A proline on a strand of the target, a DUF6566 domain-containing protein, is the landmark of this site: all three CDR loops of the starting nanobody gather around it.

Target sequence: MVQRKIFPAYGGYNVAVASEQMKDGKWAAVATITHSTGTGQRIIDLPIPNQRFETEEEAERSVVKMAMEWIDRNAPSEESGDPAKVA

Starting nanobody: QVQLQESGGGLVQAGGSLRLSCAASERISNFYAIGWFRQAPGREREFLAQIYWILNFEYYAESVKDRTTISRDNAKNTVYLEMNNLNADDTGIYFCAAHVLVDEETAEFSKYWGQGTQVTVSS

In silico complex, binder last:
């Protein structure tokens, strides 16, 4: 049974995670990054990990970490639109 | 509506540490994530760290991960940011932000910002 969750990041980026418990009771997960822009939503696929984990949470954390690392490298700043922007 | 209030800012000596609090008007378990950001004058707002509620998972920006800790206290509806070994470049307004899911199909979140707390690092 596949579990699906969405994890917010920053800069308009979000992480969509699909995870599944395998027959041996271990968990695997994959992540897709979505980026909401003014004209729509862009999808960034990430490598599918081959690693399995004892719990759903461990699998989810692994792929969210990978996604956040990608976002950090490619979208490092939270741009404006909020009241605390310096003049 | 969600309200966030940062506290714990002020003047800190270089080499020292800060501990900021982000108090929420609702149970923090109602959010998908709560993060910390900062903004120095003339610069864009910088991501520092984020905690994901259900996962009990924290992510730290690479630039600060070696000296930064984000944590939570469910009973107080509060998320904390600790940062050690401060220097002048850490001066700025520190903000927390919370994410609430608006549309699961599009992965759309509403983001609620606190008002910010000033941290000034003196030499």
């Amino acid at each position: 049974m596949v579990q699906r969750k969405i994890f917010p990041a920053y800069g308009g980026y979000n992480v969509a995670v699909a995870s599944e418990q395998m027959k041996d009771g271990k968990w695997a997960a994959v992540a897709t990054i979505t980026h909401s822009t003014g004209t729509g939503q862009r999808i960034i696929d990430l490598p599918i990990p081959n690693q399995r984990f004892e719990t759903e949470e461990e699998a989810e954390r692994s792929v969210v970490k990978m996604a956040m690392e990608w976002i950090d490298r490619n979208a490092p700043s939270e741009e404006s639109g909020d009241p605390a922007k310096v003049a | 509506q969600v309200q966030l209030q940062e506290s714990g800012g002020g003047l800190v000596q270089a080499g020292g540490s800060l501990r900021l609090s982000c108090a929420a008007s609702e149970r923090i378990s109602n959010f998908y994530a709560i993060g910390w950001f900062r903004q120095a004058p003339g610069r864009e707002r910088e991501f520092l760290a984020q905690i994901y509620w259900i996962l009990n998972f924290e992510y730290y920006a690479e630039s600060v991960k070696d000296r930064t800790t984000i944590s939570r206290d469910n009973a107080k509806n509060t998320v904390y940011l600790e940062m050690n070994n401060l220097n002048a470049d850490d001066t700025g307004i520190y903000f927390c932000a919370a994410h609430v899911l608006v549309d699961e199909e599009t992965a759309e979140f509403s983001k609620y910002w606190g008002q910010g707390t000033q941290v000034t690092v003196s030499s």

That proline is P8, and nearby a target helix presents R61, V64, M68 and D72. Numbering is sequential along each chain, not by an antibody scheme. All structures and binding effects here are computed, not measured. Each trial makes replacements in the reference, the best nanobody so far.

## Trial 1

Does A33V in CDR1 compromise predicted binding? Yes, it does. A33 rests against target P8, and the valine variant cannot be placed reliably, so there may be little spare room.

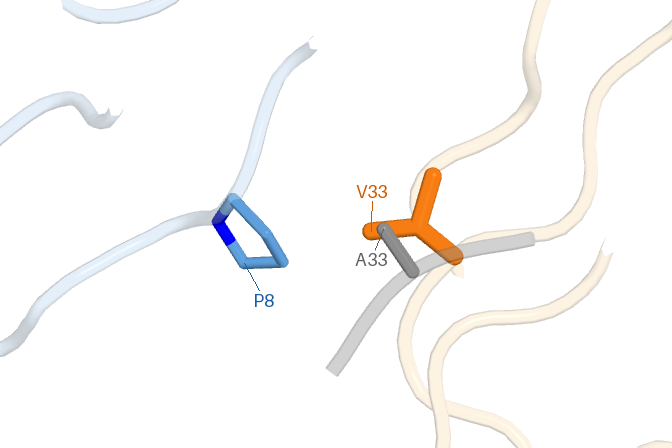
A33V beside target P8, with the old side chain gray, the new one orange and the target blue. Only one of the repeated predictions is pictured each time, with dashes for its possible hydrogen bonds; the description keeps to bonds found in a majority of the models.

## Trial 2

Does Y59D in CDR2 help, hurt or change nothing? It is predicted to hurt. Y59 lies against target M68 and E69 and hydrogen-bonds to D72. Aspartate gives no dependable structure, perhaps because it is short and brings negative charge to an acidic patch.

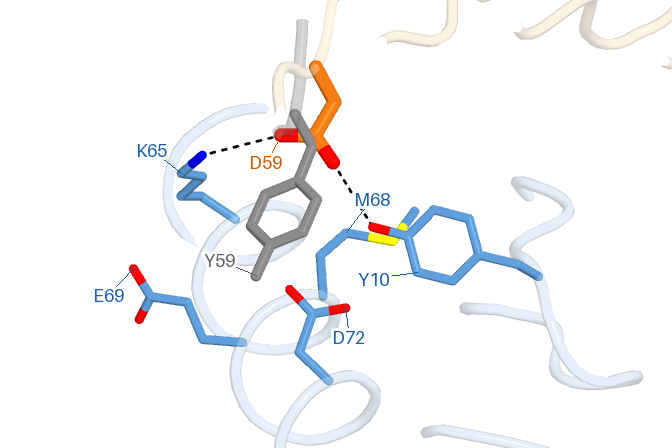
Y59D near target M68, E69 and D72.

## Trial 3

Which is expected to bind more tightly, the F57Y variant or the reference? Neither; they look equivalent, so F57 stays. Both rings at this CDR2 position cover target R61, V64 and K65, and the hydroxyl finds no new partner.

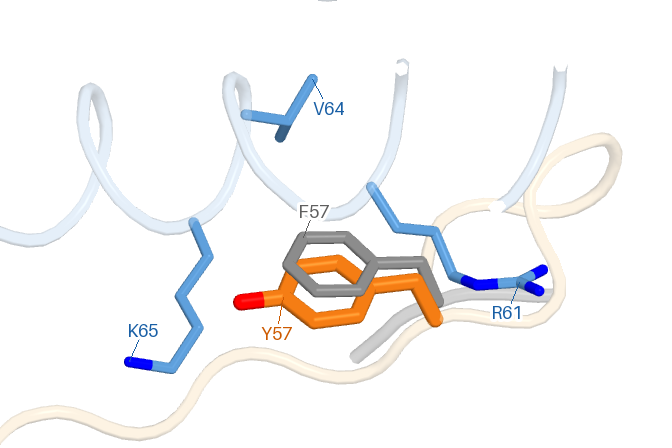
F57Y beside target R61, V64 and K65.

## Trial 4

What is the verdict on L55F in CDR2? Unfavourable; predicted binding goes down. L55 nestles between target strand and helix, touching F7, E60, R61 and V64. Phenylalanine leaves the placement uncertain and may be too bulky.

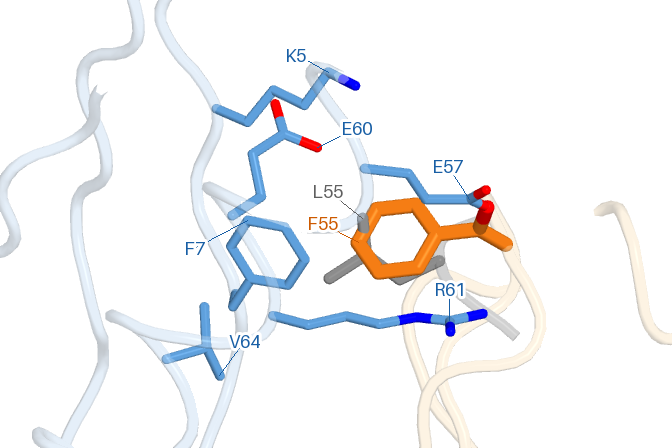
L55F among target F7, E60, R61 and V64.

## Trial 5

Does the variant with F57I, Y59D and F109L outperform the reference? No, it is predicted to underperform. Two rings facing the target helix go, as does the CDR3 ring covering target I6, F7, P8 and N14. No clear pose emerges, and Y59D already hurts alone, so F109L cannot be judged.

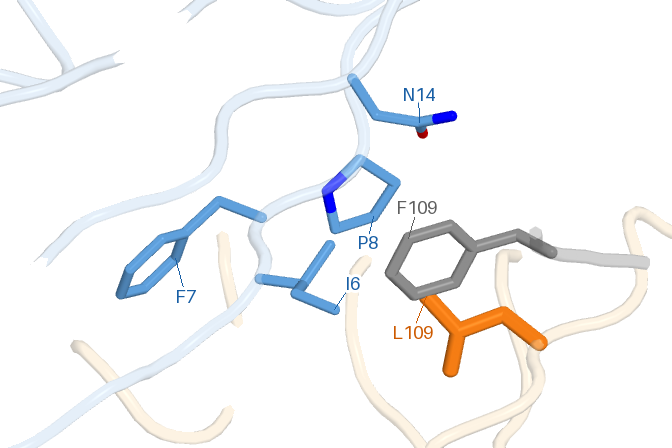
F109L, laid onto the earlier design's pose, near target I6, F7, P8 and N14.

## Trial 6

Tighter or looser binding after I54E in CDR2? Tighter, by prediction. Isoleucine only grazes target K5 and E57, whereas glutamate forms a salt bridge with K5, a plausible source of the gain. I54E is carried forward.

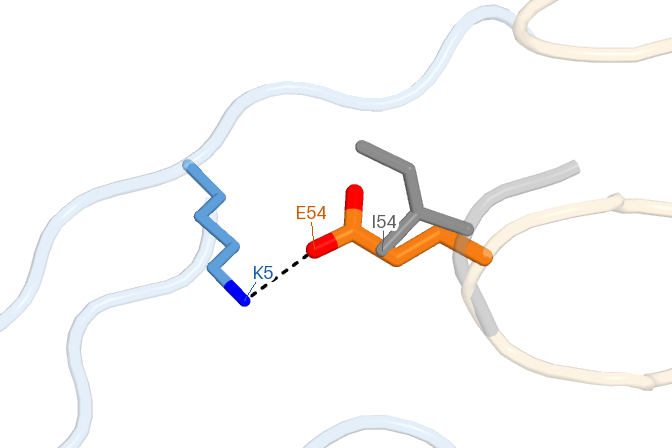
I54E beside target K5.

## Trial 7

Does F57I alone compromise modelled binding? Yes. Without the ring over target R61, V64 and K65, no reliable arrangement appears. Isoleucine branches close to the backbone and may fit this helix face poorly.

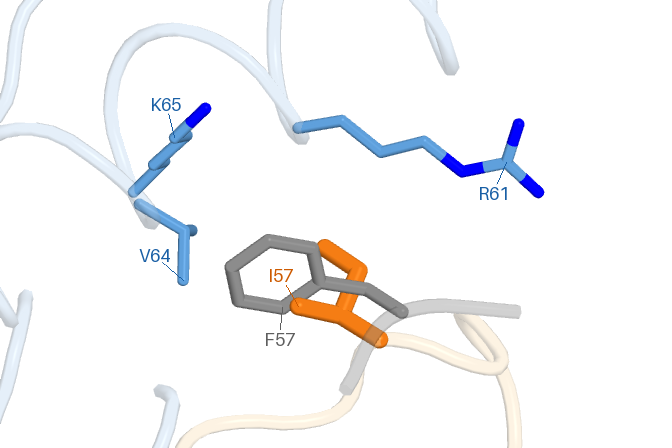
F57I beside target R61, V64 and K65.

## Trial 8

Are Y52P, L55V and F57L together helpful, harmful or neutral? Very harmful in the prediction. Y52, in CDR2, touches target F7 and P8 and hydrogen-bonds to the P8 backbone. Proline probably forfeits this while the other replacements shrink side chains facing the helix, but the complex is too uncertain to apportion blame.

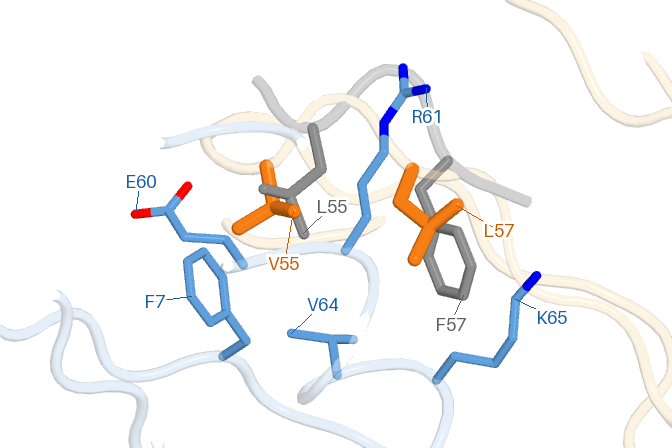
L55V and F57L near target F7, R61, V64 and K65.

## Trial 9

Which binds more tightly in the model, the Y59H variant or the reference? The reference does. Histidine yields no trustworthy pose; its smaller ring may be unable to cover target M68 and E69 while reaching D72.

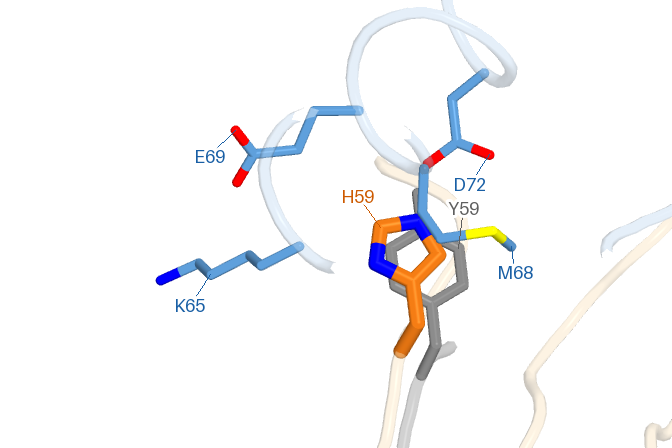
Y59H near target M68, E69 and D72.

## Trial 10

What verdict do L55I, F57V and Y59K earn together? Strongly unfavourable; predicted binding falls sharply. The original side chains line the target helix from E60 to D72. Reshaping all three probably spoils that fit, though the new contacts cannot be established.

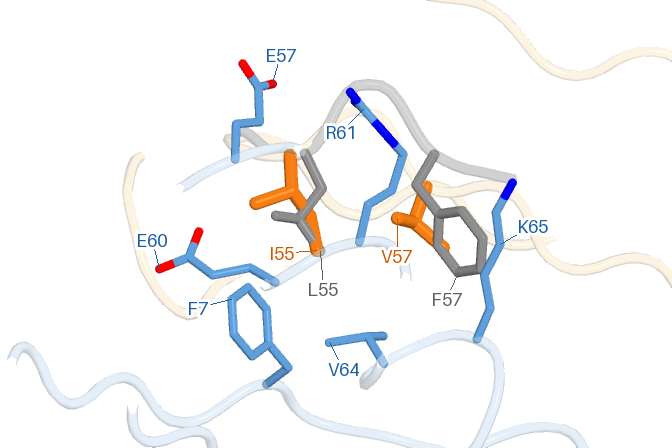
L55I and F57V near target F7, R61, V64 and K65.

## Trial 11

Does the Y59P variant outperform the reference? No, its computed binding is far worse. Proline offers neither an aromatic ring for target M68 nor a hydroxyl for D72, and may distort the binder's backbone. The bound structure is unclear.

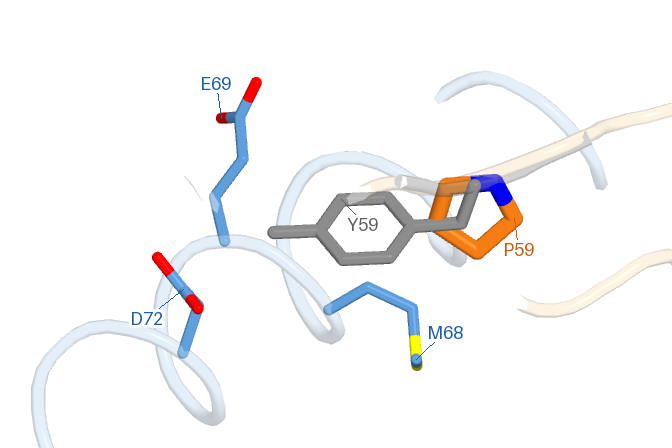
Y59P near target M68, E69 and D72.

## Trial 12

Tighter or looser after Y59R? Much looser, the model predicts. Arginine might seem suited to acidic target E69 and D72, yet no convincing complex results. Opposite charge apparently cannot substitute for tyrosine's shape and hydrogen bond.

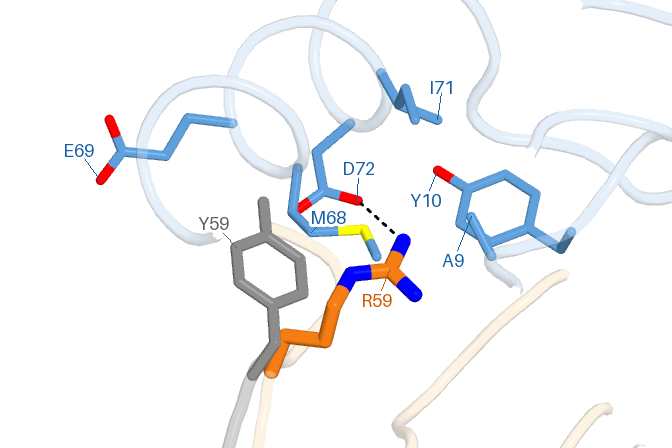
Y59R near target Y10, M68, E69 and D72.

## Trial 13

Does T106A in CDR3 compromise binding? No, it is a predicted improvement and is carried forward. Threonine has no lasting target contact and alanine merely brushes target Q41, so the contacts do not explain the gain.

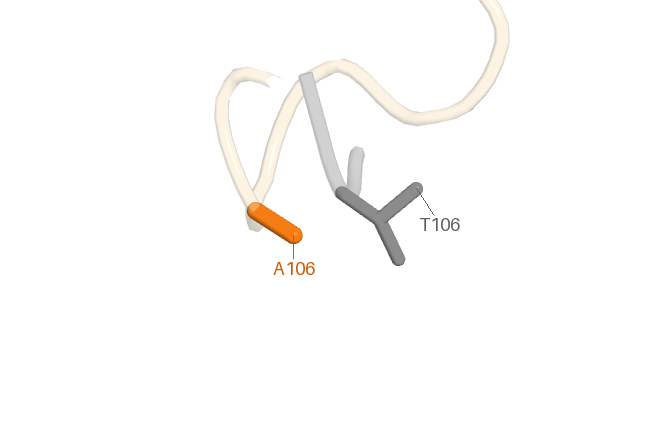
T106A, with no target residue close enough to draw.

## Trial 14

Do Y32D, F57L and H99Y together help, hurt or make no difference? They help predicted binding, and all three join the reference. D32 in CDR1 and Y99 in CDR3 both keep touching target P8, and Y99 adds a hydrogen bond to the backbone of target A9. L57 holds target R61 and V64 but gives up K65. Elsewhere, target E78 trades binder F37, R45 and K111 for E44. The new hydrogen bond may contribute, but no single replacement can be credited.

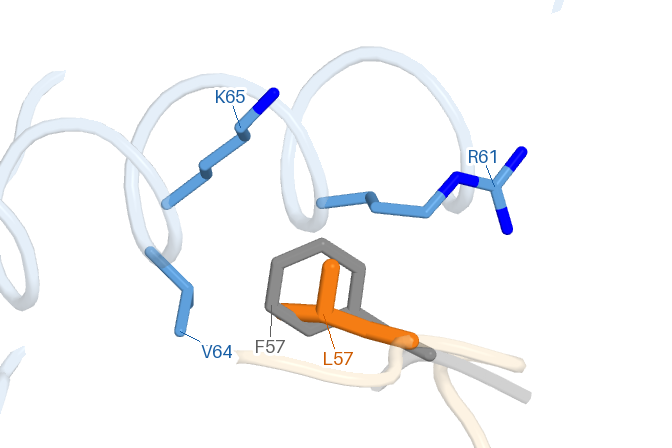
F57L beside target R61, V64 and K65.

## Trial 15

Does the variant with Y52F, D103S and A107E outperform the reference? No, they perform alike in the model, and none of the three is kept. F52 still touches target F7 but exchanges P8, hydrogen bond included, for V64 and M68. In CDR3, position 103 still lacks a steady partner, while E107 gains a salt bridge to target R4. Gains and losses may cancel.

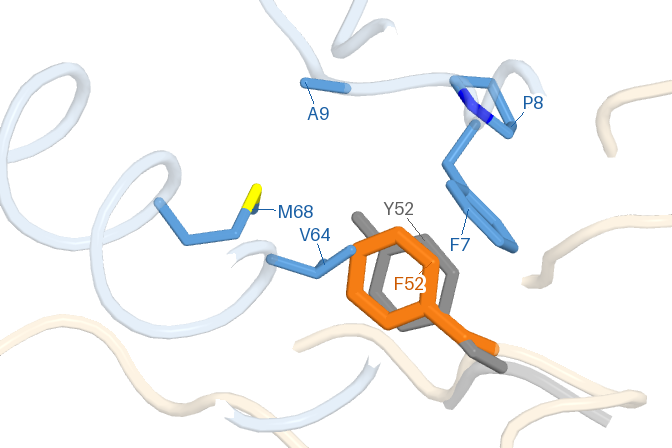
Y52F among target F7, P8, V64 and M68.

## Trial 16

Tighter or looser with A107E alone? Neither, really; predicted binding is level, so A107 stays. Both residues touch target I6 and hydrogen-bond to N14 through their own backbone, which needs no particular side chain. The salt bridge to target R4 does not recur.

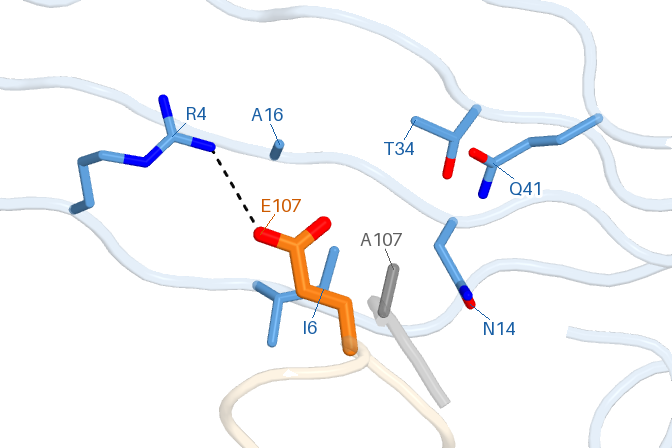
A107E near target R4, I6 and N14.

## Trial 17

Does Y52A compromise predicted binding? Yes, severely. Alanine keeps target F7 but loses both the packing and the hydrogen bond at P8. The nanobody shifts, with its D32 leaving target P8 and its Q50 releasing target A9, which suggests that the ring helps seat the binder.

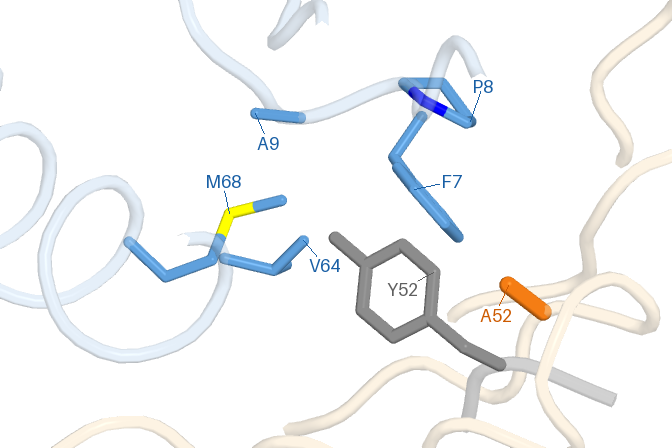
Y52A among target F7, P8, A9, V64 and M68.

## Trial 18

Is A33D helpful, harmful or neutral? Harmful, as modelled. Aspartate still touches target P8, but binder D32 loses that contact and Q50 loses its bond to target A9. Although binder Y52 gains target V64 and M68, a larger side chain again seems unwelcome beside the proline.

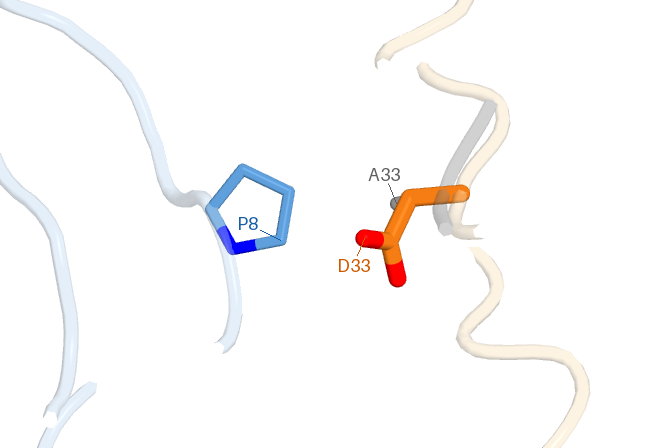
A33D beside target P8.

## What this target wants

The best design comes from trial 14 and carries Y32D, I54E, F57L, H99Y and T106A. Its predicted binding is far better than the starting nanobody's, with moderate confidence in the interface.

Final sequence: QVQLQESGGGLVQAGGSLRLSCAASERISNFDAIGWFRQAPGREREFLAQIYWELNLEYYAESVKDRTTISRDNAKNTVYLEMNNLNADDTGIYFCAAYVLVDEEAAEFSKYWGQGTQVTVSS

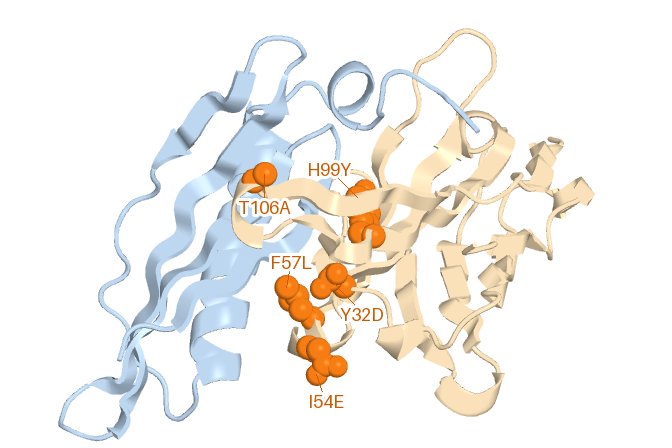
The final complex, with the target pale blue, the binder pale orange and side chains that differ from the start as orange spheres.

The predictions favor a binder that encloses target P8 and hydrogen-bonds to the backbone there. That means a small alanine at binder position 33 and an aromatic ring at 52, with Q50 and Y99 supplying hydrogen bonds and F109 covering the strand. Framework F37 and F47, never varied, rest on target Y10.

Along the target helix, they favor leucine at binder position 55 and tyrosine at 59, where every replacement tried fares worse. Position 57 accepts phenylalanine, tyrosine or, in the combination kept, leucine. At the edges, E54 and A106 are preferred, although the salt bridge from E54 to target K5 is not among the final contacts.

They argue against enlarging position 33, putting phenylalanine at 55 or isoleucine at 57, removing the aromatic ring at 52, and trading Y59 for a charge of either sign.